# A minibinder for restriction endonuclease subunit S of Campylobacter jejuni

The target, subunit S or possibly one domain of it: MKYKGKINSLYFSFLFDSIFTRNQIRKEVCGVKVFSITKSILKEVQCLIPPLKEQEQIANFLDEKCEKIDLLIEKTKKQIKLIKEYKTTLINQAVCGRINL

The starting 90-residue minibinder: SFVDEFDKEIEEALEKILKKADKGDPEEVIKALKSLKAPLQGGSVNDLIIEFLAKNGNFRLVTLEEILEKNPDEEFNAFIEKKLREYAKQ

Binder helices 1 and 2 lay along the target's long helix from Phe61 to Ile80. A short binder strand paired with target Cys47 and Ile49, while helices 3 to 5 covered a largely hydrophobic surface around target Phe12, Phe16, Ile19 and Leu42.

All structures and outcomes here were computed from predicted interfaces, not measured. Each mutant was compared with the reference, the best binder up to that point.

## L53Y and L61M

Binder Leu53 rested on target Pro50, and binder Leu61 on target Gln46 and Leu48. Replacing both left predicted affinity about the same, so the starting design remained the reference. Tyr53 added target Ile58 and a hydrogen bond to Glu54, and Met61 reached target Phe20 and Cys47, without evident benefit.

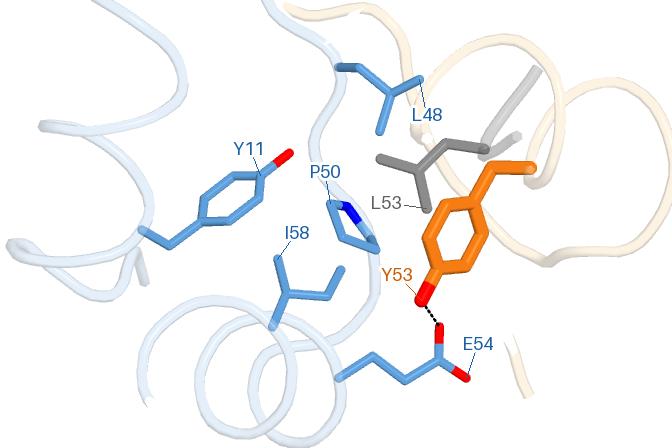
L53Y beside target Tyr11, Leu48, Pro50, Glu54 and Ile58, with the old side chain gray, the new one orange and target residues blue. Each close-up shows one of several predicted models, with close polar atoms joined by dashes; the discussion ignores those that don't recur across predictions.

## R60E and R85M

Binder Arg60 packed on target Tyr3 and paired backbones with target Ile49; binder Arg85 touched target Val34. The modelled interface was no better or worse, and neither edit was kept. Glu60 preserved the pairing, touched target Lys2 and hydrogen-bonded to the Tyr3 backbone, while Met85 had no steady partner. Gain and loss may have cancelled.

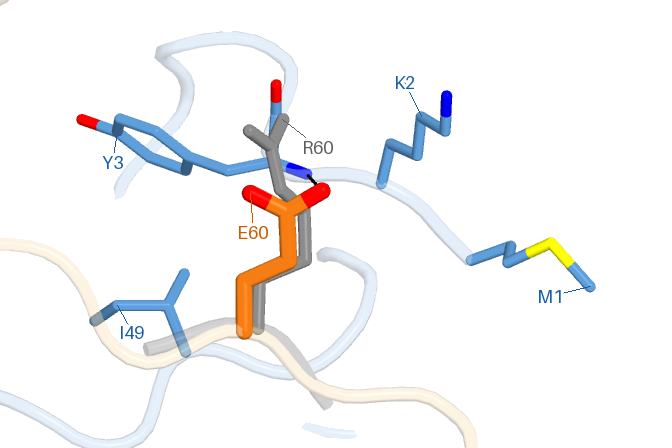
R60E with target Met1, Lys2, Tyr3 and Ile49.

## L33N and L61F

Binder Leu33 sat against target Ile69, Leu72 and Ile73, and binder Leu61 against target Gln46 and Leu48. This mutant was predicted to bind about as tightly as the reference, which stayed in place. Phe61 kept the same partners, but Asn33 touched only target Thr76. The contacts did not explain why giving up that hydrophobic packing cost so little.

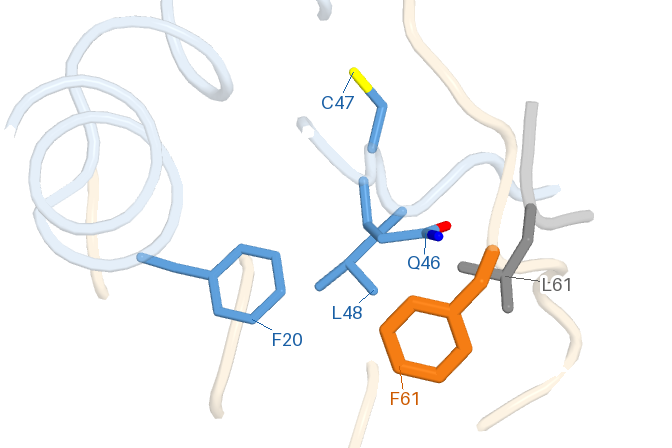
L61F with target Phe20, Gln46, Cys47 and Leu48.

## R60S

Here binder Arg60, lying against target Tyr3 and paired with Ile49, was changed alone. Predicted affinity increased, and the mutant became the reference. Ser60 retained both contacts and hydrogen-bonded to the backbone of target Met1 and Tyr3. A small polar side chain may have fitted the target's N-terminus best. Binder Lys70 and Asn71 also gained contacts there, but had done so with Glu60 too, so these alone were an unlikely explanation.

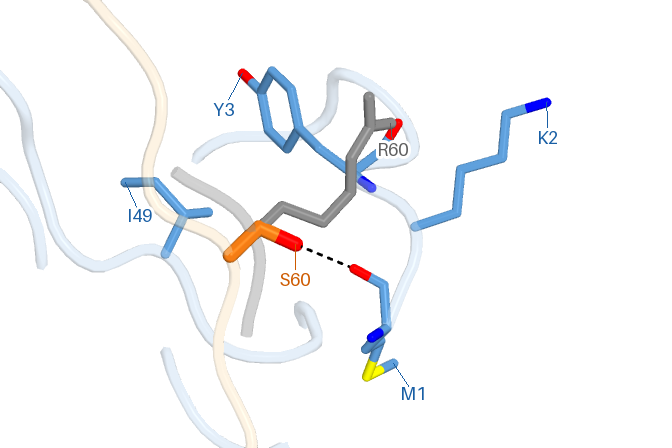
R60S with target Met1, Lys2, Tyr3 and Ile49.

## I30L

Binder Ile30 packed on target Thr76 and Lys77. Leucine made little difference to predicted affinity and was not retained. It touched target Ile73, Lys77 and Ile80, apparently exchanging one patch of the helix for an equivalent one.

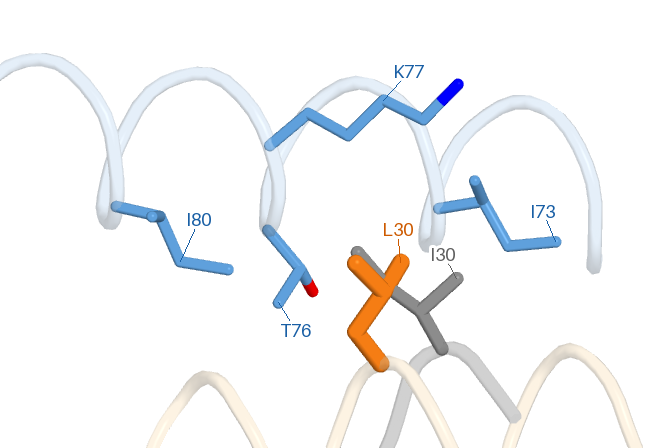
I30L with target Ile73, Thr76, Lys77 and Ile80.

## E27S and E65N

Binder Glu27 leaned on target Ile80; binder Glu65 packed on target Leu42 and Lys43, with a backbone hydrogen bond to Leu42. The modelled interface deteriorated, and the pair was dropped. Ser27 only grazed Ile80, while Asn65 kept the old contacts. Reduced packing, or the loss of negative charge near target Lys43, could have been responsible.

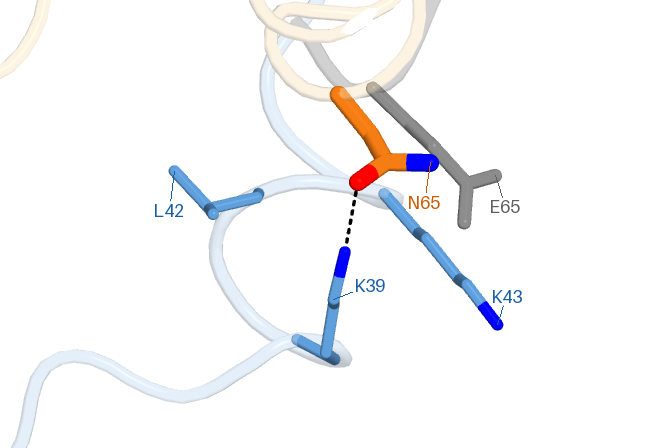
E65N with target Lys39, Leu42 and Lys43.

## E11D and R85K

Binder Glu11 formed salt bridges with target Lys65 and Lys68, and binder Arg85 by now only brushed target Val34. The mutant was predicted to bind more weakly and was set aside. Asp11 kept the salt bridges, and Lys85 had no steady contact. Binder Phe76 and Ala88 lost packing on target Ile7 and Val29, but neither edit was clearly the cause.

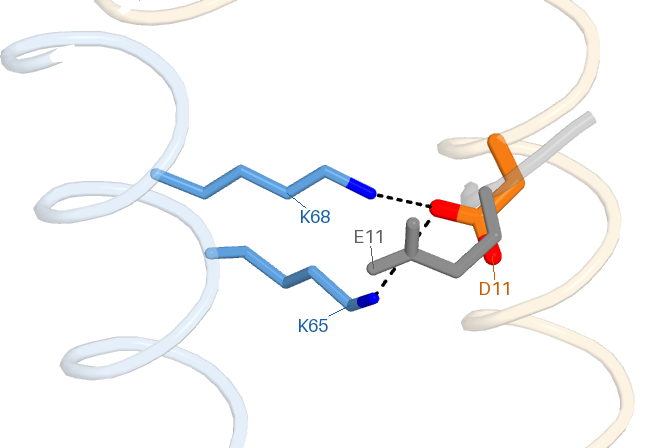
E11D with target Lys65 and Lys68.

## I30L and N71S

I30L, at the contact with target Thr76 and Lys77, returned alongside an edit of binder Asn71, which hydrogen-bonded to target Tyr3 and the Gly5 backbone and packed on Ile7. Predicted affinity decreased, leaving the reference unchanged. Leu30 packed as it had when tried alone, but Ser71 lost hold of the target. Since I30L alone had been neutral, serine was the likely cause, perhaps too short to reach asparagine's partners.

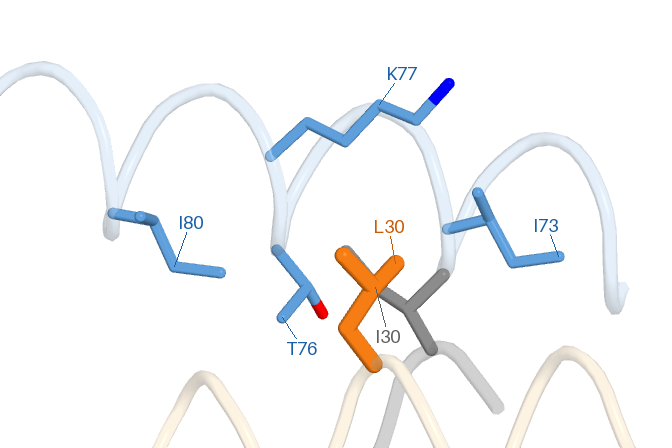
I30L beside target Ile73, Thr76, Lys77 and Ile80.

## E27I and K34R

Binder Glu27 packed on target Ile80, and binder Lys34 made glancing contact with target Ile73. Together the edits weakened predicted binding and were discarded. Ile27 scarcely reached Ile80, and Arg34 came close to the like-charged target Lys77. Either poorer packing or repulsion was a plausible reason.

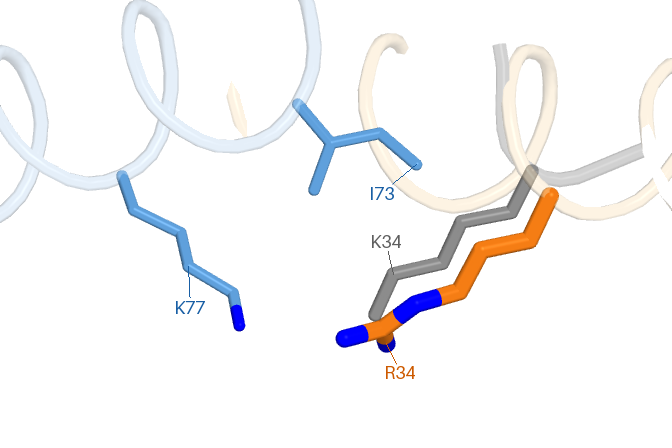
K34R with target Ile73 and Lys77.

## N46D and N58G

In the current reference, binder Asn46 had no steady partner, while binder Asn58 packed on target Pro51 and hydrogen-bonded to Glu54. The modelled interface improved, and both edits were carried forward.

Asp46 packed on target Ser18 and Ile19 and hydrogen-bonded to the backbone of Ile19 and Phe20, displacing the contacts of binder Asp47. Gly58 barely met the target, while binder Val45 and Leu48 gained packing. A carboxylate suits exposed backbone amides, but glycine may also have let helix 3 settle, and the two effects were not separated.

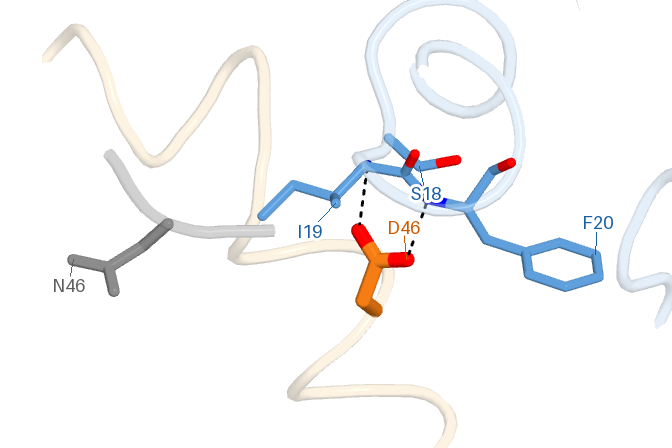
N46D with target Ser18, Ile19 and Phe20, the old binder laid onto the new pose.

## L53Y

L53Y was next tried alone, in a reference where binder Leu53 no longer touched the target steadily. Predicted affinity fell, so leucine stayed. Tyr53 packed on target Leu48, Pro50, Glu54 and Ile58 and hydrogen-bonded to Glu54, but binder Val45 lost target Phe14 and Ser18. The ring, tolerated earlier alongside L61M, may have disturbed the new seating of helix 3.

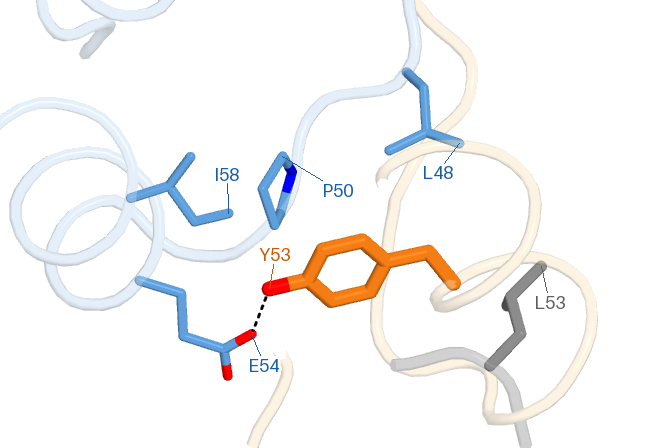
L53Y with target Leu48, Pro50, Glu54 and Ile58, the old binder laid onto the new pose.

## F2A and L64Y

Binder Phe2 lay on target Glu54, Gln57 and Ile58. Binder Leu64 occupied a pocket of target Phe12, Phe16, Leu42, Val45 and Cys47. This mutant was predicted to bind more tightly and became the reference.

Ala2 made no steady contact. Tyr64 kept the pocket contacts and the backbone bond to target Val45, and reached further, packing on and hydrogen-bonding to target Thr21 and the Leu15 backbone. A ring with a polar tip plausibly suited this hydrophobic pocket with polar groups at its far end, though F2A may have contributed.

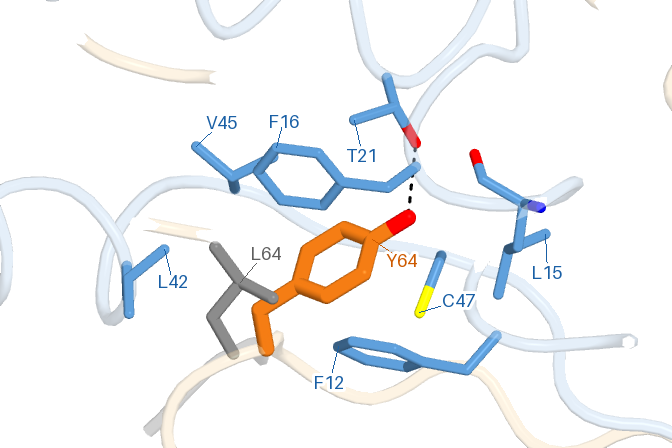
L64Y among target Phe12, Leu15, Phe16, Thr21, Leu42, Val45 and Cys47.

## I10F and E81M

Binder Ile10 packed on target Phe61 and Lys65, whereas binder Glu81 had no steady partner. The modelled interface deteriorated, and neither edit survived. Phe10 traded target Phe61 for Ile69, and Met81 reached target Leu42. Binder Tyr64 also lost its bond to the target Leu15 backbone, so the added bulk may have shifted the overall fit.

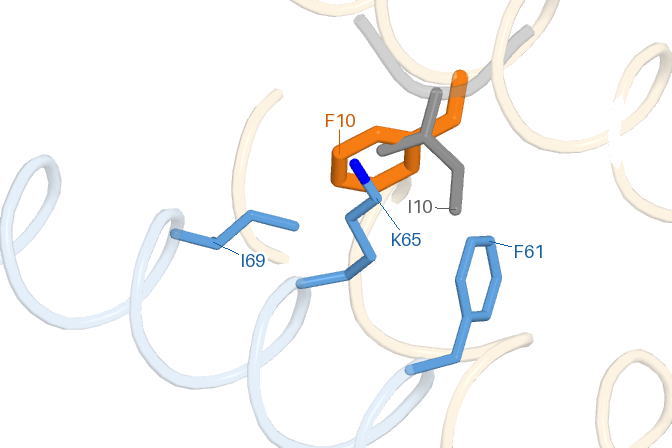
I10F with target Phe61, Lys65 and Ile69.

## L14Y and L48Y

Binder Leu14 touched target Lys68, and binder Leu48 lay against target Ile58, Phe61 and Leu62. Predicted affinity dropped sharply, and the reference stood. Tyr48 kept the same partners, but Tyr14 moved to target Leu72, and binder Asp7 and Ile10 came off target Phe61. One or both rings probably pushed helix 1 out of register.

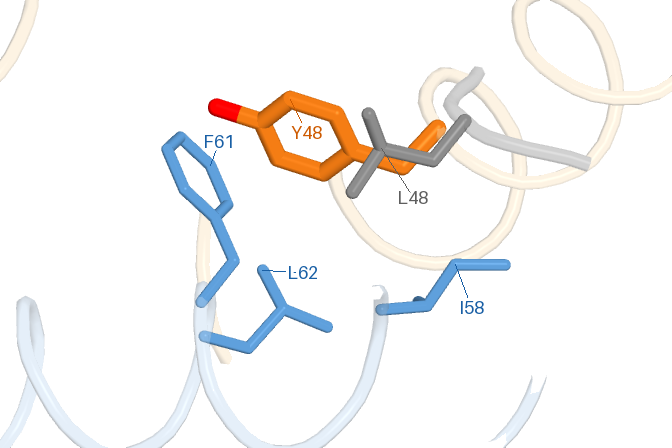
L48Y with target Ile58, Phe61 and Leu62.

## K23E

Binder Lys23 had no steady target contact. Reversing its charge left the modelled interface essentially unchanged, and the edit was not kept. Glu23 found no partner either, as expected away from the interface.

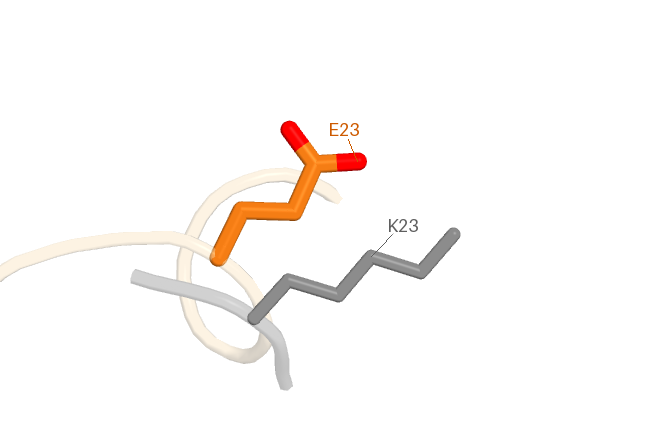
K23E, with no target residue close enough to be drawn.

## R85K and Y87F

Binder Arg85 packed on target Val34; binder Tyr87 packed on target Phe16, Arg22 and Ile25 and hydrogen-bonded to the Phe16 backbone. Predicted binding held roughly steady, and the reference was retained. Lys85 lost contact, while Phe87, lacking the hydroxyl, lay on target Ile25, Arg26 and Ile37. That packing and a new salt bridge from binder Glu81 to target Lys39 may have offset the losses.

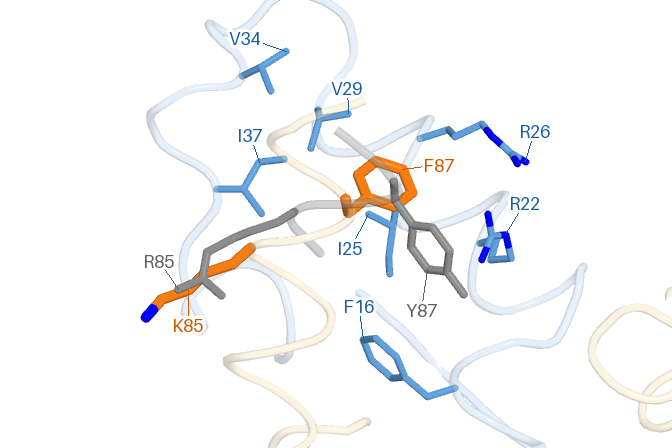
Y87F and R85K with target Phe16, Arg22, Ile25, Arg26, Val29, Val34 and Ile37.

## L33I and E65R

Binder Leu33 packed on target Ile69, Leu72 and Ile73, and binder Glu65 on target Leu42 and Lys43. The mutant was predicted to bind far more weakly and was rejected. Ile33 exchanged target Ile69 for Thr76, and binder Ile10 and Leu14 lost their original partners. Arg65 kept its backbone bond but put positive charge beside target Lys43. Repulsion would fit the earlier decline with Asn65, although neither edit at 65 was tested alone.

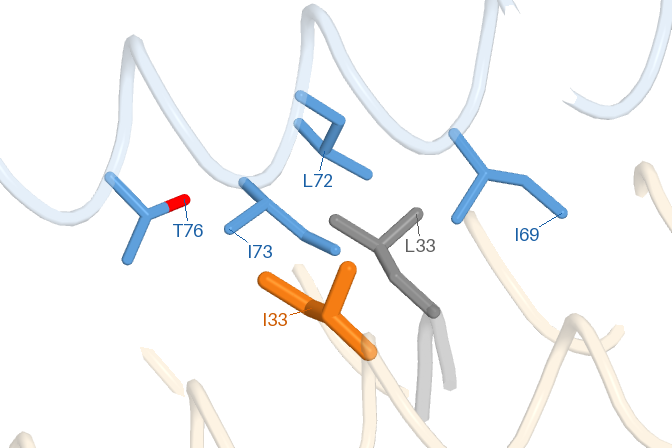
L33I with target Ile69, Leu72, Ile73 and Thr76.

## F59L and E81Q

Binder Phe59 covered target Leu48, Ile49 and Pro50, and binder Glu81 had no steady contact. Predicted affinity decreased, and both edits were dropped. Leu59 kept the same partners and Gln81 gained none. The contacts gave no clear explanation, though leucine may have covered the patch less fully.

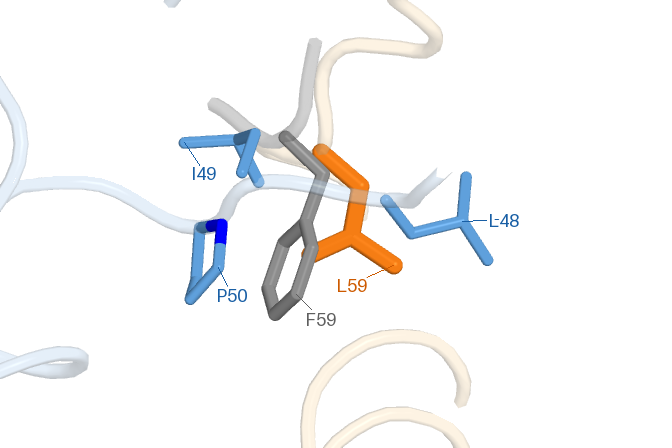
F59L with target Leu48, Ile49 and Pro50.

## The final design

The best design carried F2A, N46D, N58G, R60S and L64Y. It was predicted to bind far more tightly than the start, with a confidently modelled interface.

Its sequence: SAVDEFDKEIEEALEKILKKADKGDPEEVIKALKSLKAPLQGGSVDDLIIEFLAKNGGFSLVTYEEILEKNPDEEFNAFIEKKLREYAKQ

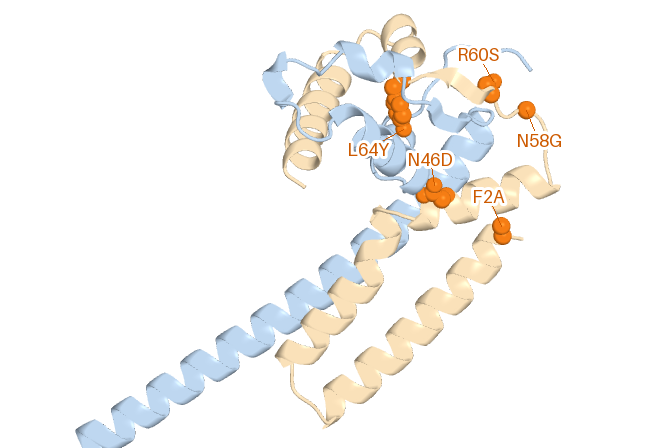
The final complex, with the target pale blue, the binder pale orange and side chains that differ from the start as orange spheres.

## What this target wants

The predictions favored a binder strand paired with target Cys47 and Ile49, with a small polar serine at binder position 60 and Asn71 holding the target's N-terminal loop. They also favored binder Tyr64 in the pocket between target Phe12 and Leu42, and binder Asp46 against the backbone of target Ile19 and Phe20, although each arrived with a second edit. Binder Phe76, Phe79, Ile80 and Tyr87 completed the hydrophobic cover around target Phe12 and Phe16.

Along the target's long helix, the favored designs kept aliphatic side chains at binder positions 10, 14, 33 and 48, and salt bridges from binder Asp7 and Glu11 to the target's lysines. Mutants with aromatic rings at 10, 14 or 48, or arginine near target Lys43 or Lys77, fared worse in the predictions, though always as paired edits. Extra contacts, like those of binder Tyr53, were best avoided when they came at the expense of neighboring packing.